Client: The target is Cupin, from Marinigracilibium pacificum; this sequence may be one domain of it: MHRNDKYSEMSKGTVLILDKIVEYTSSAVNKKTIIKKNTGNITAISFDRGEELTQNSLPFDTFIQVMDGKTEVTIDKKSSKLLKGEAIIIPAHSLYTIKASDERCKIIAIIIKSGYENLSLN
The starting binder is a nanobody, numbered sequentially along the chain: QVQLQESGGGLVQAGGSLRLSCAASGISISSFSLAWYRQTPGKQRERIAIIFRSGDTWYVDSVKGRFTISRDDAKNTMYLQMNSLIPEDTAVYYCNLRRNLLFGEDDFWGRGTQVTVSS

A model of the two together, with the target as the first chain:
């Protein structure tokens, strides 16, 4: 795994196969940045069985979609199980955990940040 | 400076029990997933037990029902209770603190403690 690659954006204009962007690694979480801008991020993440990711409250909504396997997402102590193809929006200011317990999983995480939003088109 | 110190290893007869401890200093364990790994000579290090922040646990099949992982966040210590030990459990045991964040990760390891199970 090349740590430098996980913070660099992926090449534009090339077809991506979403569940092939990151690979599983034994006893690890892997991450690959797809898009990284001041206004938002798209990240692919893989979890081996027994891995979890916990995030302190962010001032941004986070969209999570499962690309492979299954996961449990806990938002402020309420848990939801997500299967391949399912998604959840984690509200801004929530504490959350994404856990792979008995099956590994891959997700896409998308954050839209407030700030330098362009004026509306017109 | 983060340090993890395992203790409680040693020589034990098959069928016996040991309790491993891992004391952390320089960081609070409360925000981490905690795990025990073991390694025998010539083999890759194997994760055998996890206790998540929630308190949920996971075990590899070869130790399930015999080993129990626990955490005491107030004492900044985690434990592995090892019962019904067999010679195949002989290994160096390592404690591990892992915290995965959306942007970043932390991964800390102990120095290891030897467990030897004699027949």
All structures and effects discussed here are computed predictions, and none has been checked by experiment.

Client: Step 1 makes two mutations, S to E at position 33 in CDR1 and F to L at position 103 in CDR3. How is binding affected?

Consultant: Negatively, and by a large margin in the predictions. In the starting design, the binder's S33 hydrogen-bonds and packs against the target's E52, while F103 packs on the target's N41 and I111. With both mutations, the model no longer settles on a reliable placement, so there are no new contacts to read. E33 would bring a negative charge towards E52, also negative, which may contribute, but the two mutations aren't separated. The starting design remains the best design so far.

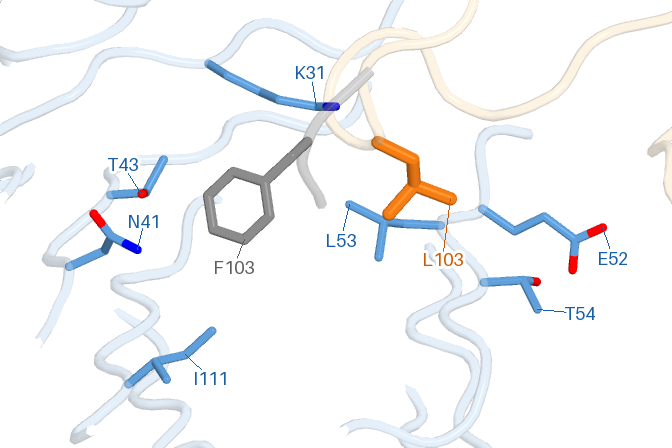
Close-up of F103L laid onto the earlier design's pose, with the old side chain in gray, the new one in orange and the target's K31, N41, T43, E52, L53, T54 and I111 in blue. These views use one predicted model apiece and draw its polar contacts as dashes; a bond that most other predictions lack is treated as absent in the text.

Client: Step 2 is L to P at position 102, in CDR3. If that were the only difference from the best design so far, would binding remain the same?

Consultant: No, it would be expected to decrease. L102 uses its backbone to hydrogen-bond the target's K31 and Q55, and its side chain packs on I111. The P102 variant has no dependable predicted pose. Proline lacks the backbone N–H that other residues have and is stiffer, which probably suits this backbone-bonded stretch poorly. The starting design still stands.

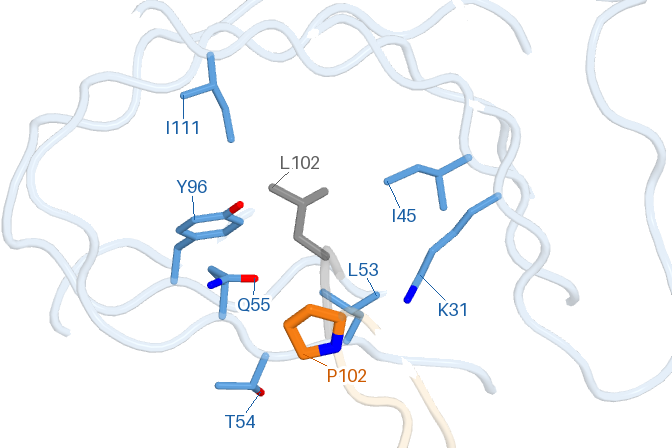
Close-up of L102P, with the target's K31, I45, L53, T54, Q55, Y96 and I111.

Client: Step 3 combines S to T at position 33, R to S at position 98 and L to T at position 102. Would this variant be a stronger or a weaker candidate for binding the target?

Consultant: Weaker, it seems, and the predicted drop is large. Beforehand, S33 meets E52, the side chain of R98 hydrogen-bonds the backbone of the target's S27 and forms a salt bridge with E51, and L102 makes the contacts described in step 2. Afterwards the model gives no trustworthy arrangement. T102 is smaller and more polar than leucine, a plausible handicap near I111, but three mutations arrive together and none can be blamed alone. The starting design is kept.

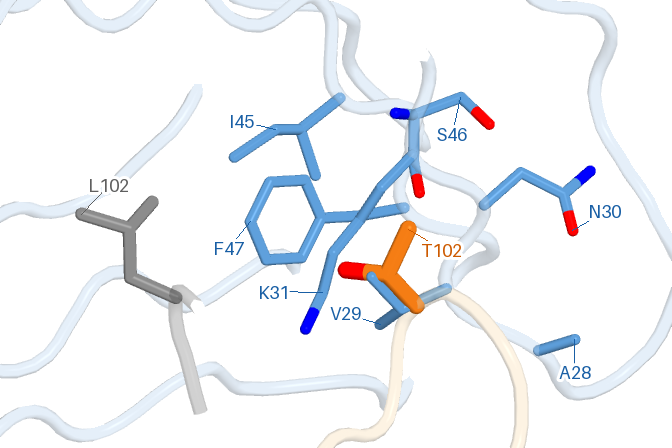
Close-up of L102T laid onto the earlier design's pose, with the target's A28, V29, N30, K31, I45, S46 and F47.

Client: Step 4 is W to F at position 58, in CDR2. Would it strengthen how the binder grips the target?

Consultant: Yes, it is predicted to strengthen binding. W58 only grazes the target's S101, whereas F58 packs on the target's R49. The binder's F52, nearby in sequence, also gains packing on E51. The likely reason is size: phenylalanine keeps an aromatic ring but is smaller than tryptophan, and seems to fit better here. The design with F58 becomes the best design so far.

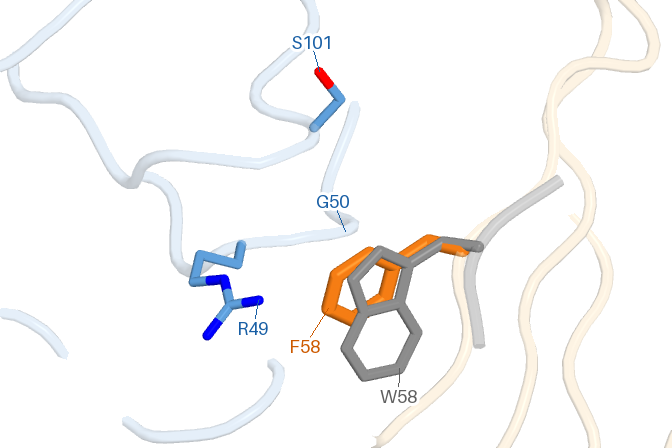
Close-up of W58F, with the target's R49, G50 and S101.

Client: Step 5 makes S to A at position 33 and R to L at position 53, in CDR2. Is binding impaired?

Consultant: Yes, impaired, according to the predictions. S33 packs on E52, and A33 hardly reaches it. At position 53, the backbone hydrogen bond to E52 survives, and L53 adds packing on E52 and T54. Elsewhere, the binder's E105 loses its salt bridge with the target's K6. Both mutations put a nonpolar side chain near the charged E52, which may be a poor match, though their effects can't be told apart. The F58 design is retained.

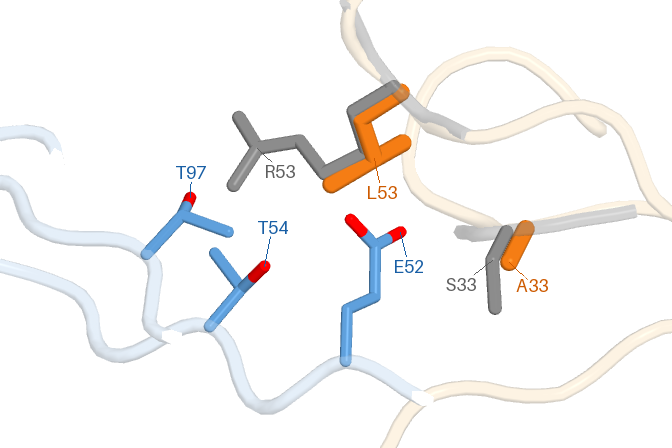
Close-up of R53L and S33A, with the target's E52, T54 and T97.

Client: Step 6 returns to position 58, with F to N. How is binding affected?

Consultant: Negatively, the model suggests. F58 packs on R49, but N58 scarcely meets it. The change also spreads: the binder's R47 loses its side-chain hydrogen bond to the backbone of R49 and its packing on G50, and I50 loses its packing on G50 too. Asparagine is smaller and has no aromatic ring, so it probably can't fill the same space. F58 stays.

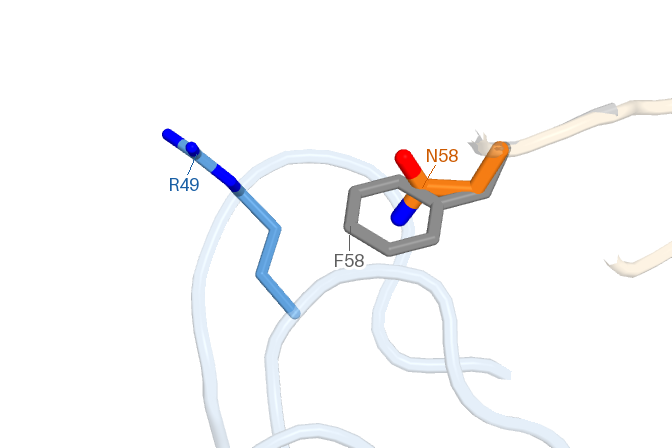
Close-up of F58N, with the old binder laid onto the new pose and the target's R49.

Client: Step 7 is L to Y at position 102. If that were the only difference from the best design so far, would binding remain the same?

Consultant: No, it would decrease, with a large predicted loss. In the current best, the backbone of L102 hydrogen-bonds Q55. With Y102, the model can't place the binder convincingly. Tyrosine is bulkier than leucine and carries a polar hydroxyl, so it may simply be too large for this spot. L102 is kept.

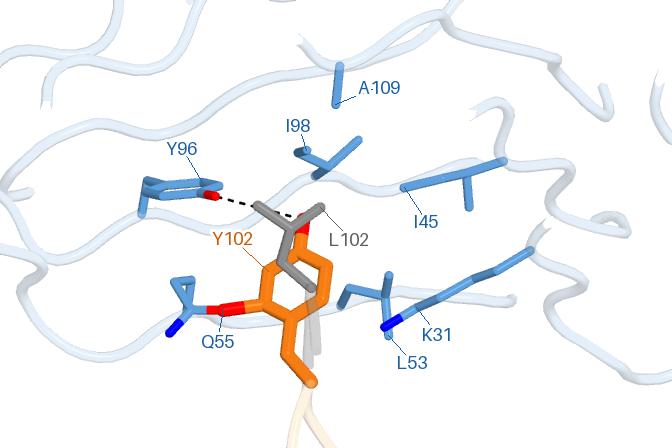
Close-up of L102Y, with the target's K31, I45, L53, Q55, Y96, I98 and A109.

Client: Step 8 is N to R at position 100, in CDR3. Would this variant be a stronger or a weaker candidate for binding the target?

Consultant: Weaker, it seems, by the model's estimate. N100 packs on V29 and L53, hydrogen-bonds E51, reaches the backbone of E52 with its side chain, and shares a backbone-to-backbone hydrogen bond with T54. R100 keeps that last bond, packs on V29, E52 and L53, and gains a salt bridge with E51. L102 also picks up packing on L53, while E105 loses its salt bridge with K6. Opposite charges at E51 would look helpful, so the contacts don't clearly explain the result; arginine's greater bulk is one possibility. N100 remains.

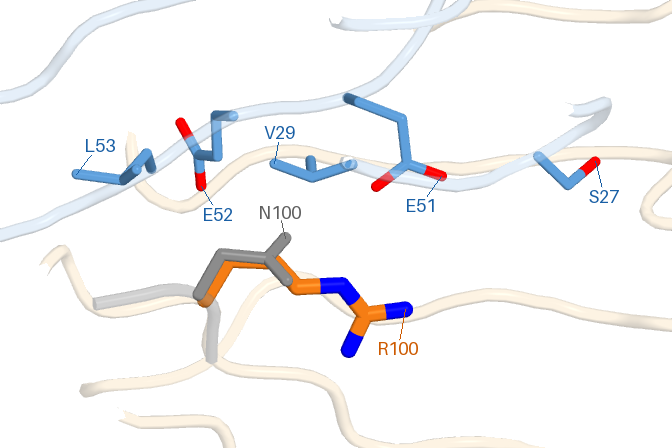
Close-up of N100R, with the target's S27, V29, E51, E52 and L53.

Client: Step 9 pairs L to Q at position 101 with L to I at position 102, both in CDR3. Would they strengthen how the binder grips the target?

Consultant: Yes, together they are predicted to strengthen binding. Q101 keeps the backbone hydrogen bond to K31 that L101 makes, and adds packing on Q55. I102 keeps the backbone hydrogen bond to Q55 and packs on T43 and L53. There is a cost, as N100 loses its hydrogen bonds to E51 and to the backbone of E52. Isoleucine preserves the greasy character of position 102, which probably helps, but the gain belongs to the pair. Both are carried forward in the new best design so far.

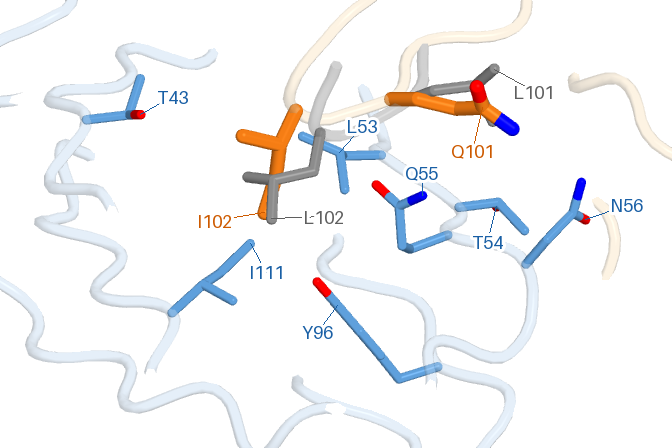
Close-up of L102I and L101Q, with the target's T43, L53, T54, Q55, N56, Y96 and I111.

Client: Step 10 is R to L at position 99, in CDR3. Is binding impaired?

Consultant: Yes, impaired, and severely in the predictions. Yet R99 has no lasting contact with the target, and the L99 variant yields no pose worth interpreting. The contacts therefore don't explain the loss. Leucine swaps a positive charge for a greasy side chain, which might disturb the loop, but that is only a guess. R99 is kept.

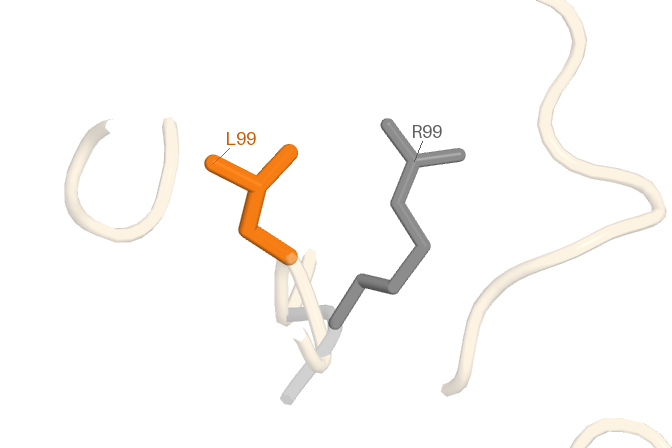
Close-up of R99L laid onto the earlier design's pose, with no target residue close enough to be drawn.

Client: Step 11 is R to T at position 53. How is binding affected?

Consultant: Positively, the predictions say. R53 hydrogen-bonds E52 through its backbone, and also hydrogen-bonds and packs on T54. T53 keeps the backbone bond, then adds a second hydrogen bond to E52 and packs on it. S33 loses its own packing on E52. A short side chain with a hydroxyl seems well suited to sitting beside the polar, acidic E52. T53 joins the best design so far.

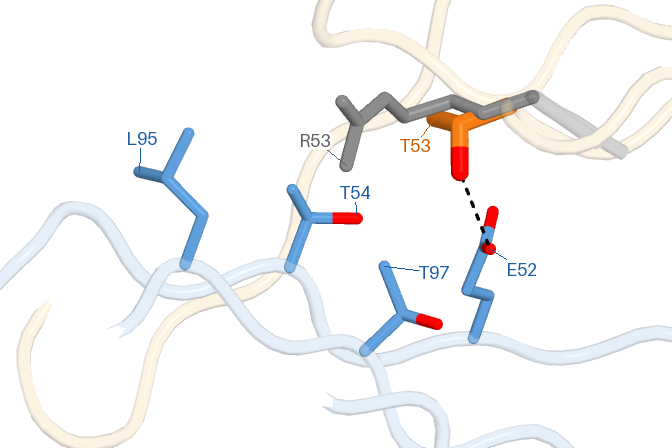
Close-up of R53T, with the target's E52, T54, L95 and T97.

Client: Step 12 makes I to H at position 50 and T to A at position 53, both in CDR2, with G to W at position 104 in CDR3. If these were the only differences from the best design so far, would binding remain the same?

Consultant: No, it would decrease, with a large modelled loss. H50 still packs on G50 and adds a side-chain hydrogen bond to its backbone. A53 keeps only the backbone bond to E52. G104 gives up its backbone hydrogen bonds to the target's Y7 and K31, and W104 merely brushes K31. S33 regains packing on E52 and N100 on L53. Tryptophan is far larger than glycine and may crowd this tight contact, but the three mutations can't be judged separately. None is carried forward.

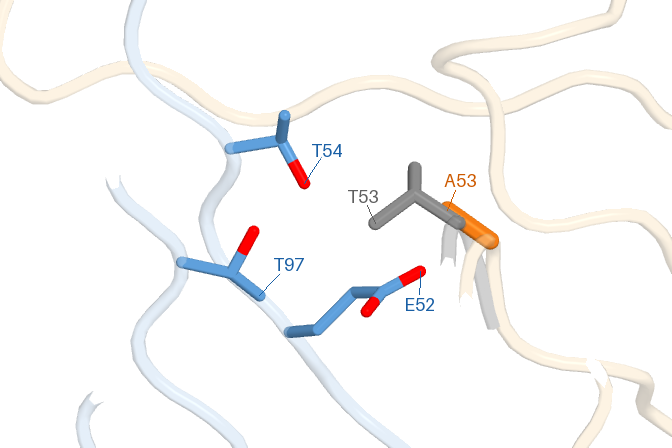
Close-up of T53A, with the target's E52, T54 and T97.

Client: Step 13 combines F to L at position 52 in CDR2 with R to K at position 98 and I to L at position 102 in CDR3. Would this variant be a stronger or a weaker candidate for binding the target?

Consultant: Stronger, it seems, as far as the model can tell. L52 keeps F52's packing on G50, E52 and K99 but drops E51 and S101. K98 loses R98's salt bridge with E51 and its hydrogen bond to the backbone of S27. L102 keeps the backbone bond to Q55 and packs on I111 instead of T43 and L53. Elsewhere, D56 gains a hydrogen bond to S101, N100 regains one to the backbone of E52, and F103 packs on I111, while R47 loses its contacts with R49 and G50. Better greasy packing around I111 may help, but the credit is shared. All three mutations enter the best design so far.

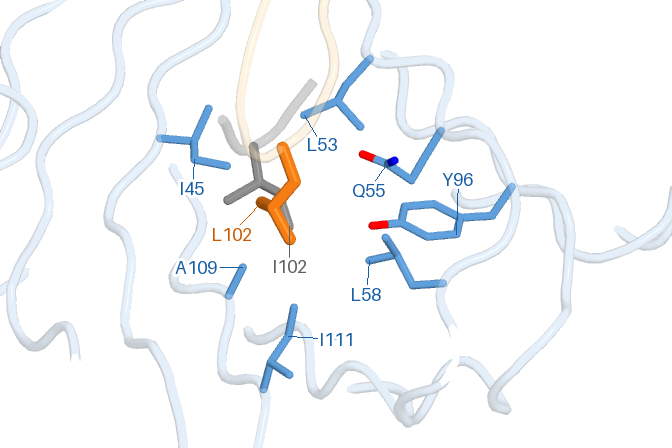
Close-up of I102L, with the target's I45, L53, Q55, L58, Y96, A109 and I111.

Client: Step 14 is F to P at position 58. Would it strengthen how the binder grips the target?

Consultant: No, it is predicted to weaken the grip greatly. F58 now packs on R49, G50 and S101, and P58 holds none of them. L52 also loses its packing on K99, and D56 its hydrogen bond to S101; a new hydrogen bond from T53 to T54 doesn't make up for this. Proline lacks the aromatic ring that seems to serve this position. F58 stays.

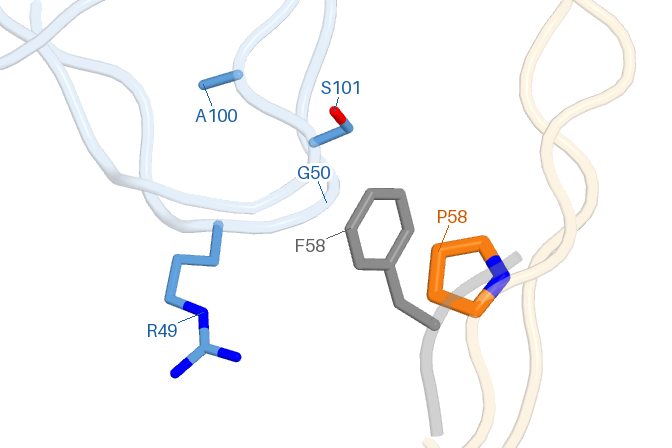
Close-up of F58P, with the target's R49, G50, A100 and S101.

Client: Step 15 pairs S to T at position 33 with L to Y at position 102. Is binding impaired?

Consultant: Yes, impaired, and the predicted loss is large. S33 hydrogen-bonds E52, and L102 bonds Q55 through its backbone and packs on I111. The double variant has no reliable pose. Tyrosine's bulk at position 102 is again a reasonable suspect, since it also did badly alone in step 7, but the share due to T33 is unknown. The design from step 13 is retained.

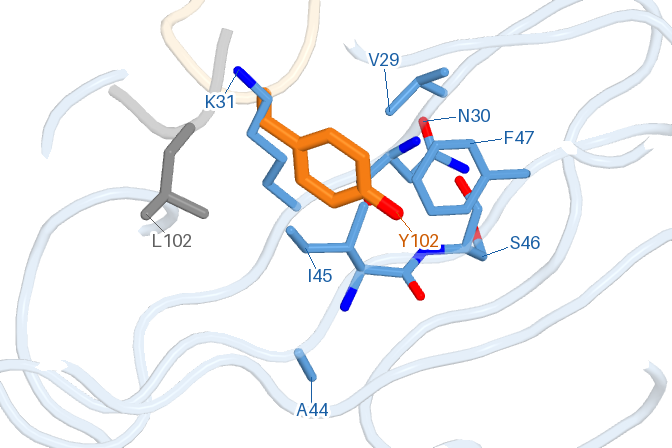
Close-up of L102Y laid onto the earlier design's pose, with the target's V29, N30, K31, A44, I45, S46 and F47.

Client: Step 16 makes L to Q at position 52 and G to P at position 104. How is binding affected?

Consultant: Negatively, and strongly so in the predictions. Q52 looks busy: its side chain hydrogen-bonds K99 and the backbones of G50 and A100, and it packs on E52 and K99. P104 packs on Y7 but loses G104's backbone hydrogen bond to K31. D56 loses its bond to S101, F58 its packing on R49, and F103 its packing on N41, despite small gains by Y37, R47 and I50. Stiff proline in place of flexible glycine may upset the loop, though Q52 could share the blame. Neither mutation is kept.

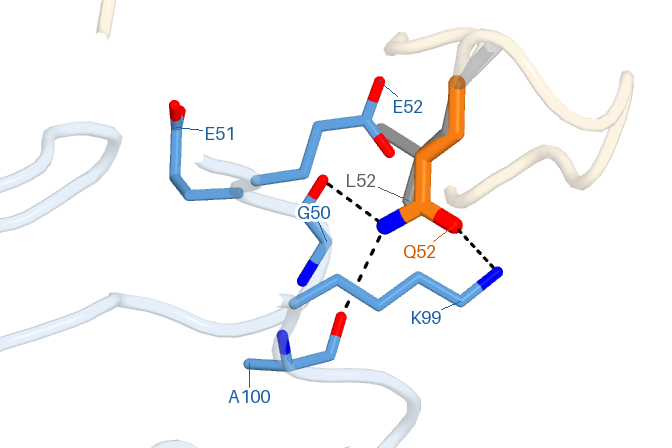
Close-up of L52Q, with the target's G50, E51, E52, K99 and A100.

Client: Step 17 makes S to Y at position 33, D to Q at position 56 in CDR2 and F to N at position 103. If these were the only differences from the best design so far, would binding remain the same?

Consultant: No, it would be expected to decrease. Y33 hydrogen-bonds E51 and packs on E51 and E52. Q56 hydrogen-bonds K99 but can't replace D56's salt bridge with it, and the bond to S101 goes. N103 barely meets K31, losing F103's packing on N41 and I111. R47 and I50 gain contacts, while L52 loses G50. Losing a charge pair and a greasy contact plausibly outweighs the gains, though the three mutations remain entangled.

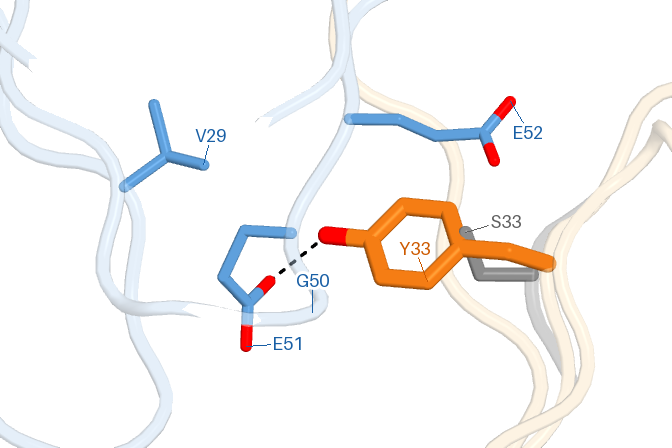
Close-up of S33Y, with the target's V29, G50, E51 and E52.

Client: Which design is the overall best, and how does it compare with the start?

Consultant: The design from step 13, predicted to be far better than the start. It carries F52L, R53T, W58F, R98K and L101Q; position 102 is leucine again after its spell as isoleucine. Its sequence is: QVQLQESGGGLVQAGGSLRLSCAASGISISSFSLAWYRQTPGKQRERIAIILTSGDTFYVDSVKGRFTISRDDAKNTMYLQMNSLIPEDTAVYYCNLKRNQLFGEDDFWGRGTQVTVSS

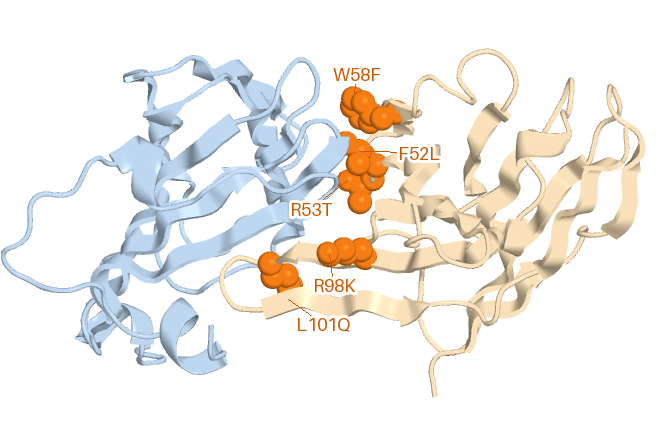
The whole final complex, with the target in pale blue, the binder in pale orange and the side chains that differ from the start as orange spheres.

Client: What does this target want from a binder?

Consultant: The predictions favor a binder that matches a mixed surface: acidic at E51 and E52, basic at K99, and greasy around I111.

The clearest lessons come from mutations tried alone. Position 58 wants phenylalanine, which does better than tryptophan, asparagine or proline. Position 53 favors threonine over arginine, beside E52; leucine and alanine there appear only in losing combinations. Position 100 favors asparagine over arginine. Position 102 wants a medium-sized greasy side chain: leucine and isoleucine both feature in improved designs, while proline and tyrosine lose on their own. R99 is best left alone, even though its role is unexplained.

Other lessons are less certain because mutations came together. Serine at 33, phenylalanine at 103 and glycine at 104 look worth keeping, since every combination replacing them loses. Leucine at 52 packs well, and glutamine lost only alongside a proline at 104. D56 pairs with K99, and its one replacement came in a losing trio. Lysine at 98 is tolerated, though it makes no steady contact. R47 pairs with E51 and was never varied.

What to avoid, then, is bulk or proline in the CDR3 stretch at 102 and 104, loss of the ring at 58, and, more tentatively, extra negative charge facing E52. A new contact is not enough by itself: several losing variants gain salt bridges or hydrogen bonds.